# A minibinder against the Rhizobium meliloti nucleoid-associated protein

The starting design is a 76-residue minibinder that pairs its strands with those of this nucleoid-associated protein and lays a loop across its surface.

Target: MIDRNSRVGISGFFEKFLGVKRRHTETEITSEILDSTLKTVQQHQLELPPEITSRVKPRLLEIAEKRGSFEAEEFLSDFFGAHGGVEVKATFYKELERREIAGEAFNYDLDALPAGGPRKYVTNEGIRLVIPQSALSTFSQTSKDDWTTITIRTRRVTEQ

Starting binder: HPSTTIEGDITITIRSGNFYETDDENAEDDLGGFEPDPNAIYIILPFPGFTIYIRLDKDDDGDWDATIRTVPNPNQ

The predicted pose of the binder on its target:
Amino acid sequence: MIDRNSRVGISGFFEKFLGVKRRHTETEITSEILDSTLKTVQQHQLELPPEITSRVKPRLLEIAEKRGSFEAEEFLSDFFGAHGGVEVKATFYKELERREIAGEAFNYDLDALPAGGPRKYVTNEGIRLVIPQSALSTFSQTSKDDWTTITIRTRRVTEQ
Amino acid sequence: HPSTTIEGDITITIRSGNFYETDDENAEDDLGGFEPDPNAIYIILPFPGFTIYIRLDKDDDGDWDATIRTVPNPNQ
Repeated sequence: MIDRNSRVGISGFFEKFLGVKRRHTETEITSEILDSTLKTVQQHQLELPPEITSRVKPRLLEIAEKRGSFEAEEFLSDFFGAHGGVEVKATFYKELERREIAGEAFNYDLDALPAGGPRKYVTNEGIRLVIPQSALSTFSQTSKDDWTTITIRTRRVTEQ
Repeated sequence: HPSTTIEGDITITIRSGNFYETDDENAEDDLGGFEPDPNAIYIILPFPGFTIYIRLDKDDDGDWDATIRTVPNPNQ
């Protein structure tokens, strides 16, 4: 038996050699649910409305706070609603399988959802926005007729 | 270089299907020479031939002030 001096406690060698799957922590699983959701949203972004595609972390946090525990069918209904068709669901289940968390229920760890980190956005054209949590009150988005308008309130603009 | 003061909002209008939230750390790559700051807003607008970088900082009165930097693209 090879024992690594590691804070996580279980040797990766032992897992690989004996085929024993390491138990995921609730923190790791919560992060993997977020990643699975982000990948699903990204793959289906043309079919999903902006309240889903541009509000993933806030929407996931609201669901996690409300439910306390994750179950895939319940989550798909809460997160995607009527937009969670067969193809969206298939993508989400594939992403969960990729992460070896399919088919089980878990308690959310709200600390794993980065409430204090910046909100980051990209567009297919290469526009990038990085918005710290302290600036969310100056950030707004509205959508009309397949267009999303992003407004950031500013007092003064200086060109360098 | 004298400053030009413009009051108002920065507005970006895009097709909804082209805009999405990401956790990719590469979204914070290449800030146009602006130093990274966890309290600043960054907006990066690529165009043919150049990229516009905007950094917003909160002033002492709690208002956001934008600094714009236009950088030629090296091999576009």

Binder strand 2 follows target T148 to I152, strand 3 follows target R128 to V130, and strand 5 follows the target's C-terminal strand. Binder residues 18 to 22 run along target K120 to N124. All structures and binding effects here are computed, not measured. Changed positions always belong to the binder, and their contact partners to the target.

## The target's C-terminal strand

The first variant changes D to V at position 24, D to N at 30, A to V at 66 and I to V at 68. The aspartate backbones bond to K120 and R128, while A66 and I68 pair with the C-terminal strand and touch V157. In silico, affinity declines relative to the parent, the best design so far. V66 and V68 lose that pairing, a likely cause.

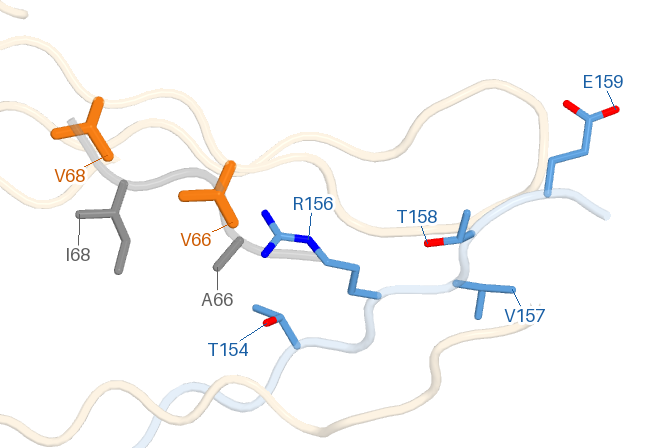
Valines replacing binder A66 and I68 near target R156 to E159, with old side chains gray, new ones orange and target residues blue. The close-ups each come from a single predicted structure, whose polar contacts are dashed; the text counts only contacts that most of the models share.

Next come P to M at position 38, Y to F at 42 and W to S at 64. P38 grazes P132, Y42 pairs with V130, and W64 rests against A135 and T138. The set is predicted to underperform the parent. F42 keeps its contacts, but S64 offers only backbone bonds, suggesting that the indole's packing matters.

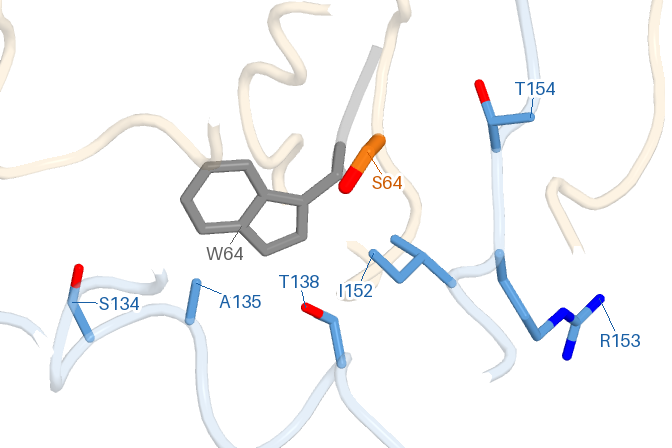
W to S at position 64, near target A135, T138 and I152.

The binder then takes T to S at position 4, T to E at 5 and P to E at 38. Of the originals, only T5 makes firm contact, with R156. Modelled binding is about unchanged. S4 bonds to E159 while E5 lets go, perhaps an even trade.

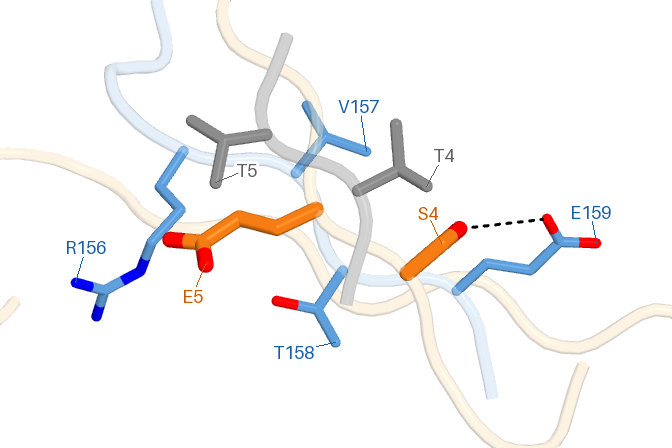
T to S at position 4 and T to E at 5, beside target R156 to E159.

## Binder strand 2 and the following loop

This variant changes S to A at position 16, G to R at 17, N to G at 18 and E to P at 21. In the parent, S16 bonds to D146 and T148, G17 to Q45, N18 to N124 and E125, and E21 to T53 and V56. It is predicted to bind better and becomes the parent. A16 pairs with T148, R17 bridges to D146 and lies against W147, and P21 contacts L38 and Y121. Binder I10 now pairs with T154 instead of I152, so a shifted strand register may contribute.

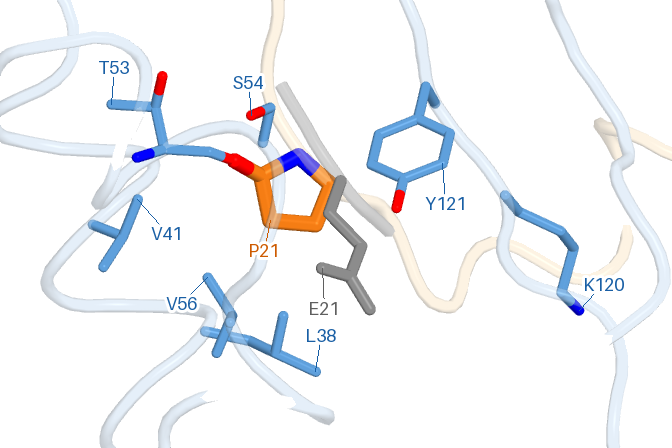
E to P at position 21, among target L38, V56 and Y121.

Next are I to W at position 10, A to Q at 16, R to N at 17 and Y to M at 20, where the parent touches V157, T123, D146 and V122, respectively. Computed affinity falls steeply. N17 loses the salt bridge and M20 stops packing against T53 and V122. W10 and Q16 keep their backbone pairing but may be too bulky; no single cause is isolated.

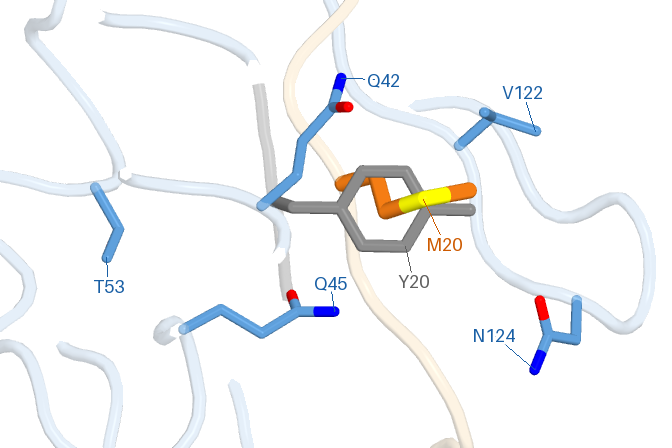
Y to M at position 20, near target Q42, Q45 and V122.

Another set changes R to Y at position 15, R to M at 17, D to E at 23 and E to Q at 25. Both arginines touch W147, D23 touches L38, and E25 grazes K120. It roughly matches the parent in prediction. M17 keeps W147 but loses the D146 bridge, which may be dispensable or offset by E23 bridging to K57.

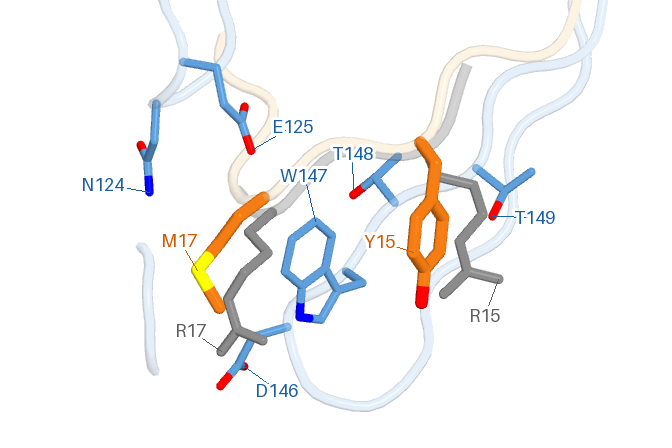
R to Y at position 15 and R to M at 17, around target D146 and W147.

The binder next takes G to N at position 18, Y to R at 20, N to D at 26 and A to M at 27. Y20 lies against Q42, Q45, T53 and V122, A27's backbone bonds to R128, and the others make little contact. Expected binding stays level. N18 and R20 bond to N124 and M27 covers K120, R128 and V130, possibly balancing the lost tyrosine packing.

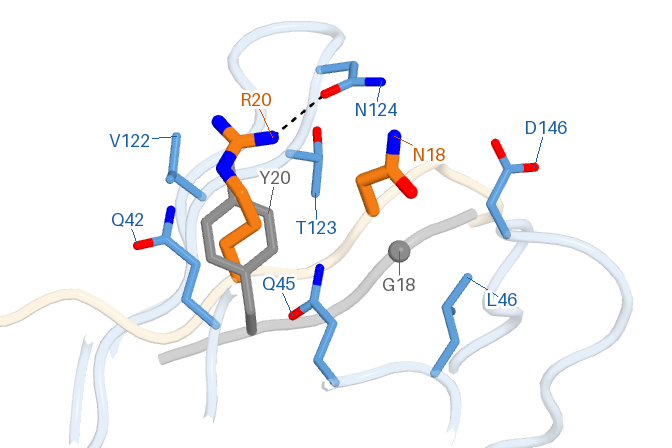
G to N at position 18 and Y to R at 20, near target V122 and N124.

A further variant changes I to L at position 10, F to R at 19 and D to V at 59. I10 touches R156 and V157, F19 sits among Y121, F139 and I150, and D59 has no steady partner. It is predicted to bind worse. R19 bonds to Q141 but leaves F139, T148 and I150, suggesting that charge suits this largely nonpolar pocket poorly.

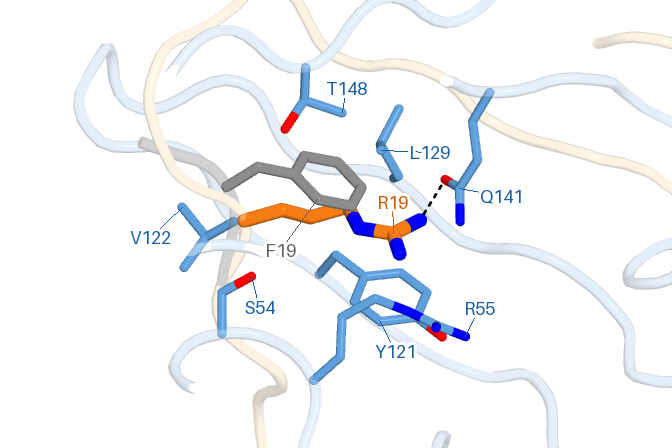
F to R at position 19, among target Y121, Q141 and T148.

Next come A to S at position 16, F to I at 19 and P to E at 21, replacing residues against T123, the Y121 pocket and L38. In silico, affinity is on par with the parent. S16 bonds to E125 and E21 to V56. I19 retains Y121, T148 and I150, so the pocket may not need a ring.

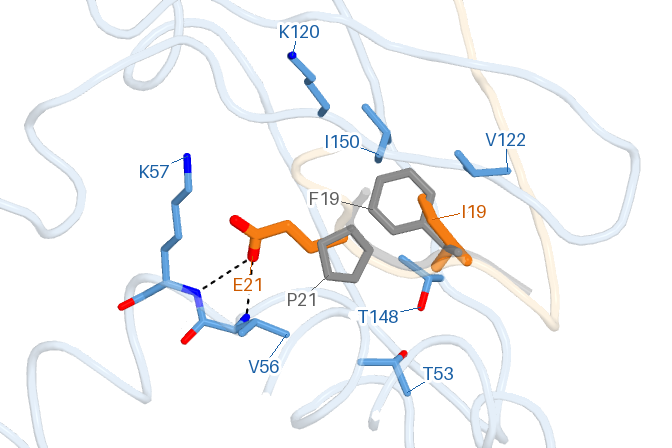
F to I at position 19 and P to E at 21, near target V56, T148 and I150.

## Binder helix 1 and the sheet contacts

The changes E to D at position 25 and N to Q at 26 replace residues that only brush K120 and R128. The pair is predicted to match the parent. D25 gains a salt bridge with K57, perhaps too exposed to add much.

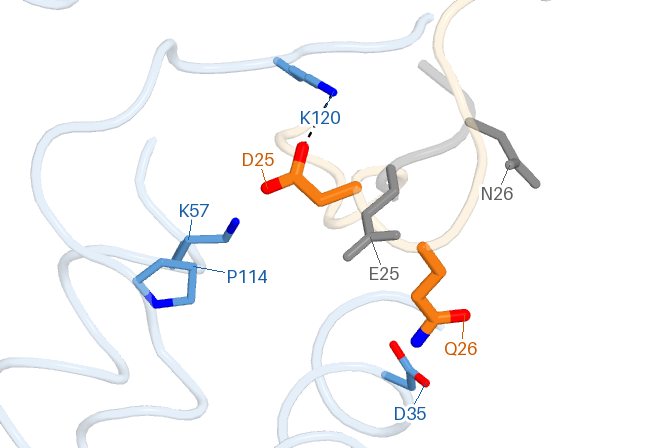
E to D at position 25 and N to Q at 26 near target K57 and K120, with the old binder overlaid on the new pose.

The binder then takes I to L at position 10 and L to M at 56. I10 touches R156 and V157, while L56 scarcely reaches I152 and T154. Modelled binding improves, and both changes carry forward. L10 adds packing against T154, and M56 settles onto I152 and T154. Together they probably fill this patch more closely.

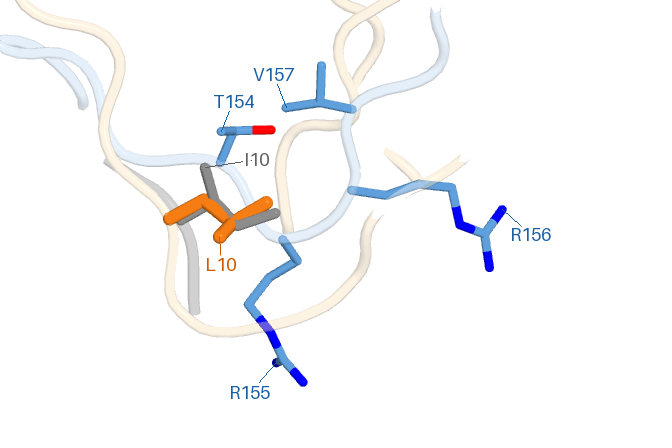
I to L at position 10, beside target T154 to V157.

The next variant changes I to H at position 12, T to Q at 22, A to I at 27 and Y to L at 42, where the parent contacts T154, Y121, R128 and V130, respectively. It is expected to bind worse. H12 bonds to T154, but Q22 and L42 shed packing and I27 loses the R128 bond. These losses may add up.

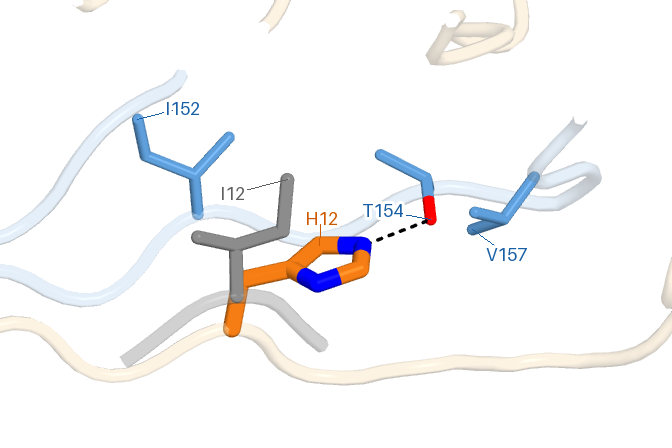
I to H at position 12, near target I152 and T154.

Next are T to E at position 4, I to V at 6 and F to I at 19. T4 and I6 pair with E159 and V157, and F19 occupies the Y121 pocket. Computed affinity stays about level. The backbone pairing survives, although E4 nears the like-charged E159, and isoleucine again appears adequate in the pocket.

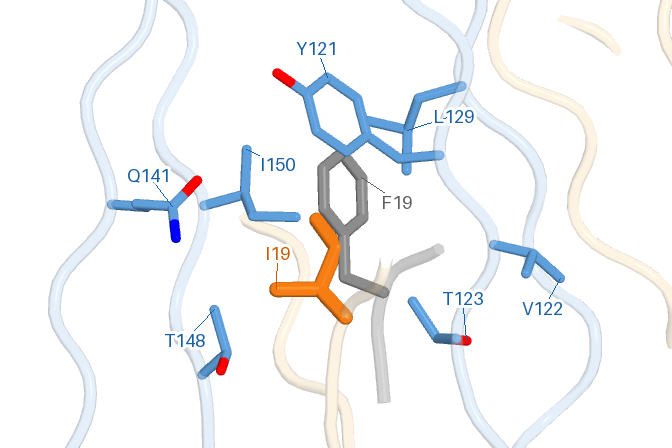
F to I at position 19, among target Y121, T148 and I150.

Another set changes P to K at position 2 and Y to E at 42. P2 grazes E159, and Y42 pairs with and leans on V130. Its predicted standing matches the parent's. E42 preserves both V130 contacts, so the ring seems unnecessary.

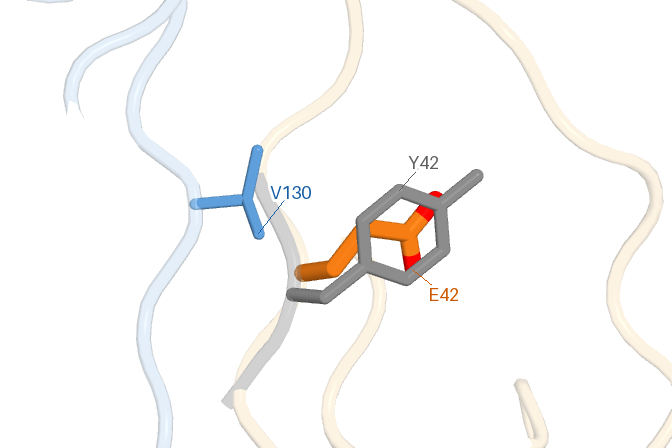
Y to E at position 42, beside target V130.

## Around target N124 and the Y121 pocket

The binder now takes R to G at position 17 and G to N at 18. R17 engages N124, E125, D146 and W147, while G18 makes only glancing contacts. Modelled binding declines. N18 touches N124, but G17 keeps just a backbone bond to E125. Since N18 also appears in a neutral variant, losing the side chain at 17 is the likelier cause.

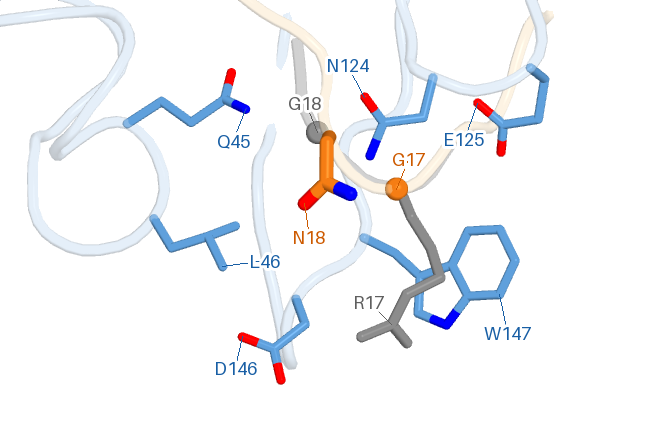
R to G at position 17 and G to N at 18, near target N124, D146 and W147.

This variant changes F to L at position 19, A to F at 27 and T to I at 67. F19 fills the pocket, A27's backbone bonds to R128, and T67 touches Q160. It is predicted to bind better and becomes the parent. L19 holds Y121 and I150, I67 keeps Q160, and F27 spreads over K120, R128 and V130. That added cover may help, though M27 made similar contacts in a neutral variant.

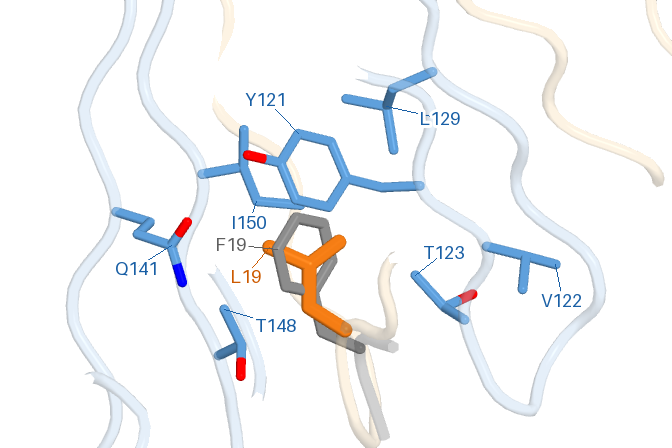
F to L at position 19, among target Y121, Q141 and I150.

Next come R to Y at position 17, L to R at 19, I to S at 41 and L to D at 45. The originals lie against W147, the pocket, P132 and I127, respectively. In silico, affinity drops sharply. No reliable pose emerges, so contacts cannot explain the drop, but making three nonpolar anchors polar is a plausible cause.

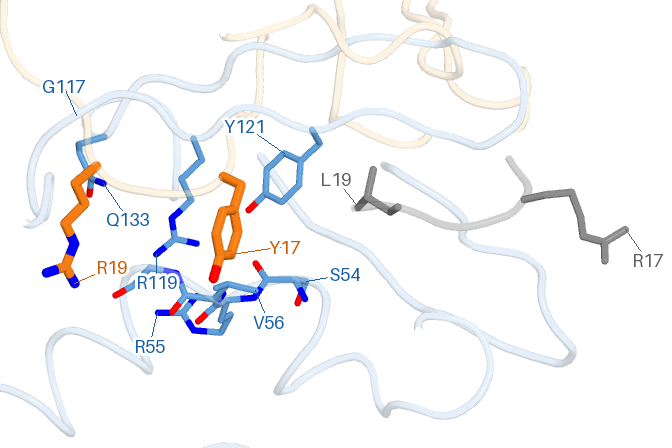
R to Y at position 17 and L to R at 19, overlaid on the parent's pose, with target S54, V56 and Y121.

## What the target wants from a binder

The best design comes from the variant that introduces L19, F27 and I67, and it also carries L10, A16, R17, G18, P21 and M56. It is predicted to bind far better than the start.

Final binder: HPSTTIEGDLTITIRARGLYPTDDENFEDDLGGFEPDPNAIYIILPFPGFTIYIRMDKDDDGDWDAIIRTVPNPNQ

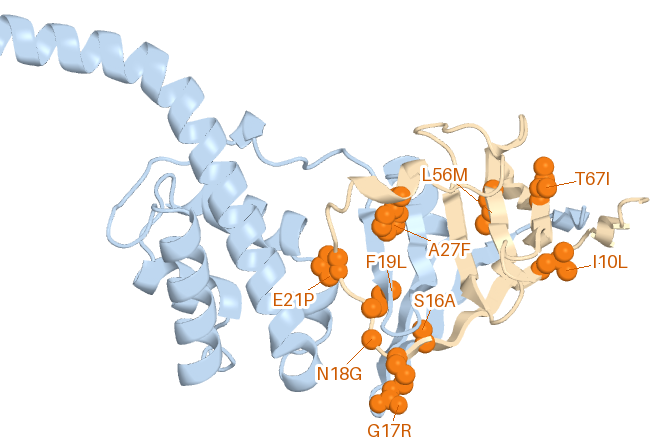
The final complex, with the target pale blue, the binder pale orange and side chains differing from the start as orange spheres.

The predictions favor extensive backbone pairing backed by nonpolar packing: binder L10 and M56 around target T154, I41 against P132, L45 against I127, and W64 against A135 and T138. Binder position 19 suits leucine, isoleucine or phenylalanine. Position 17 suits a long side chain such as arginine or methionine along target W147, and phenylalanine at 27 can cover target K120, R128 and V130.

They disfavor arginine at 19, glycine at 17, polar residues at 41 and 45, serine at 64, and valines at 66 and 68. Variants adding salt bridges to target K57 show no predicted gain. Because every variant combines changes, each preference remains an inference.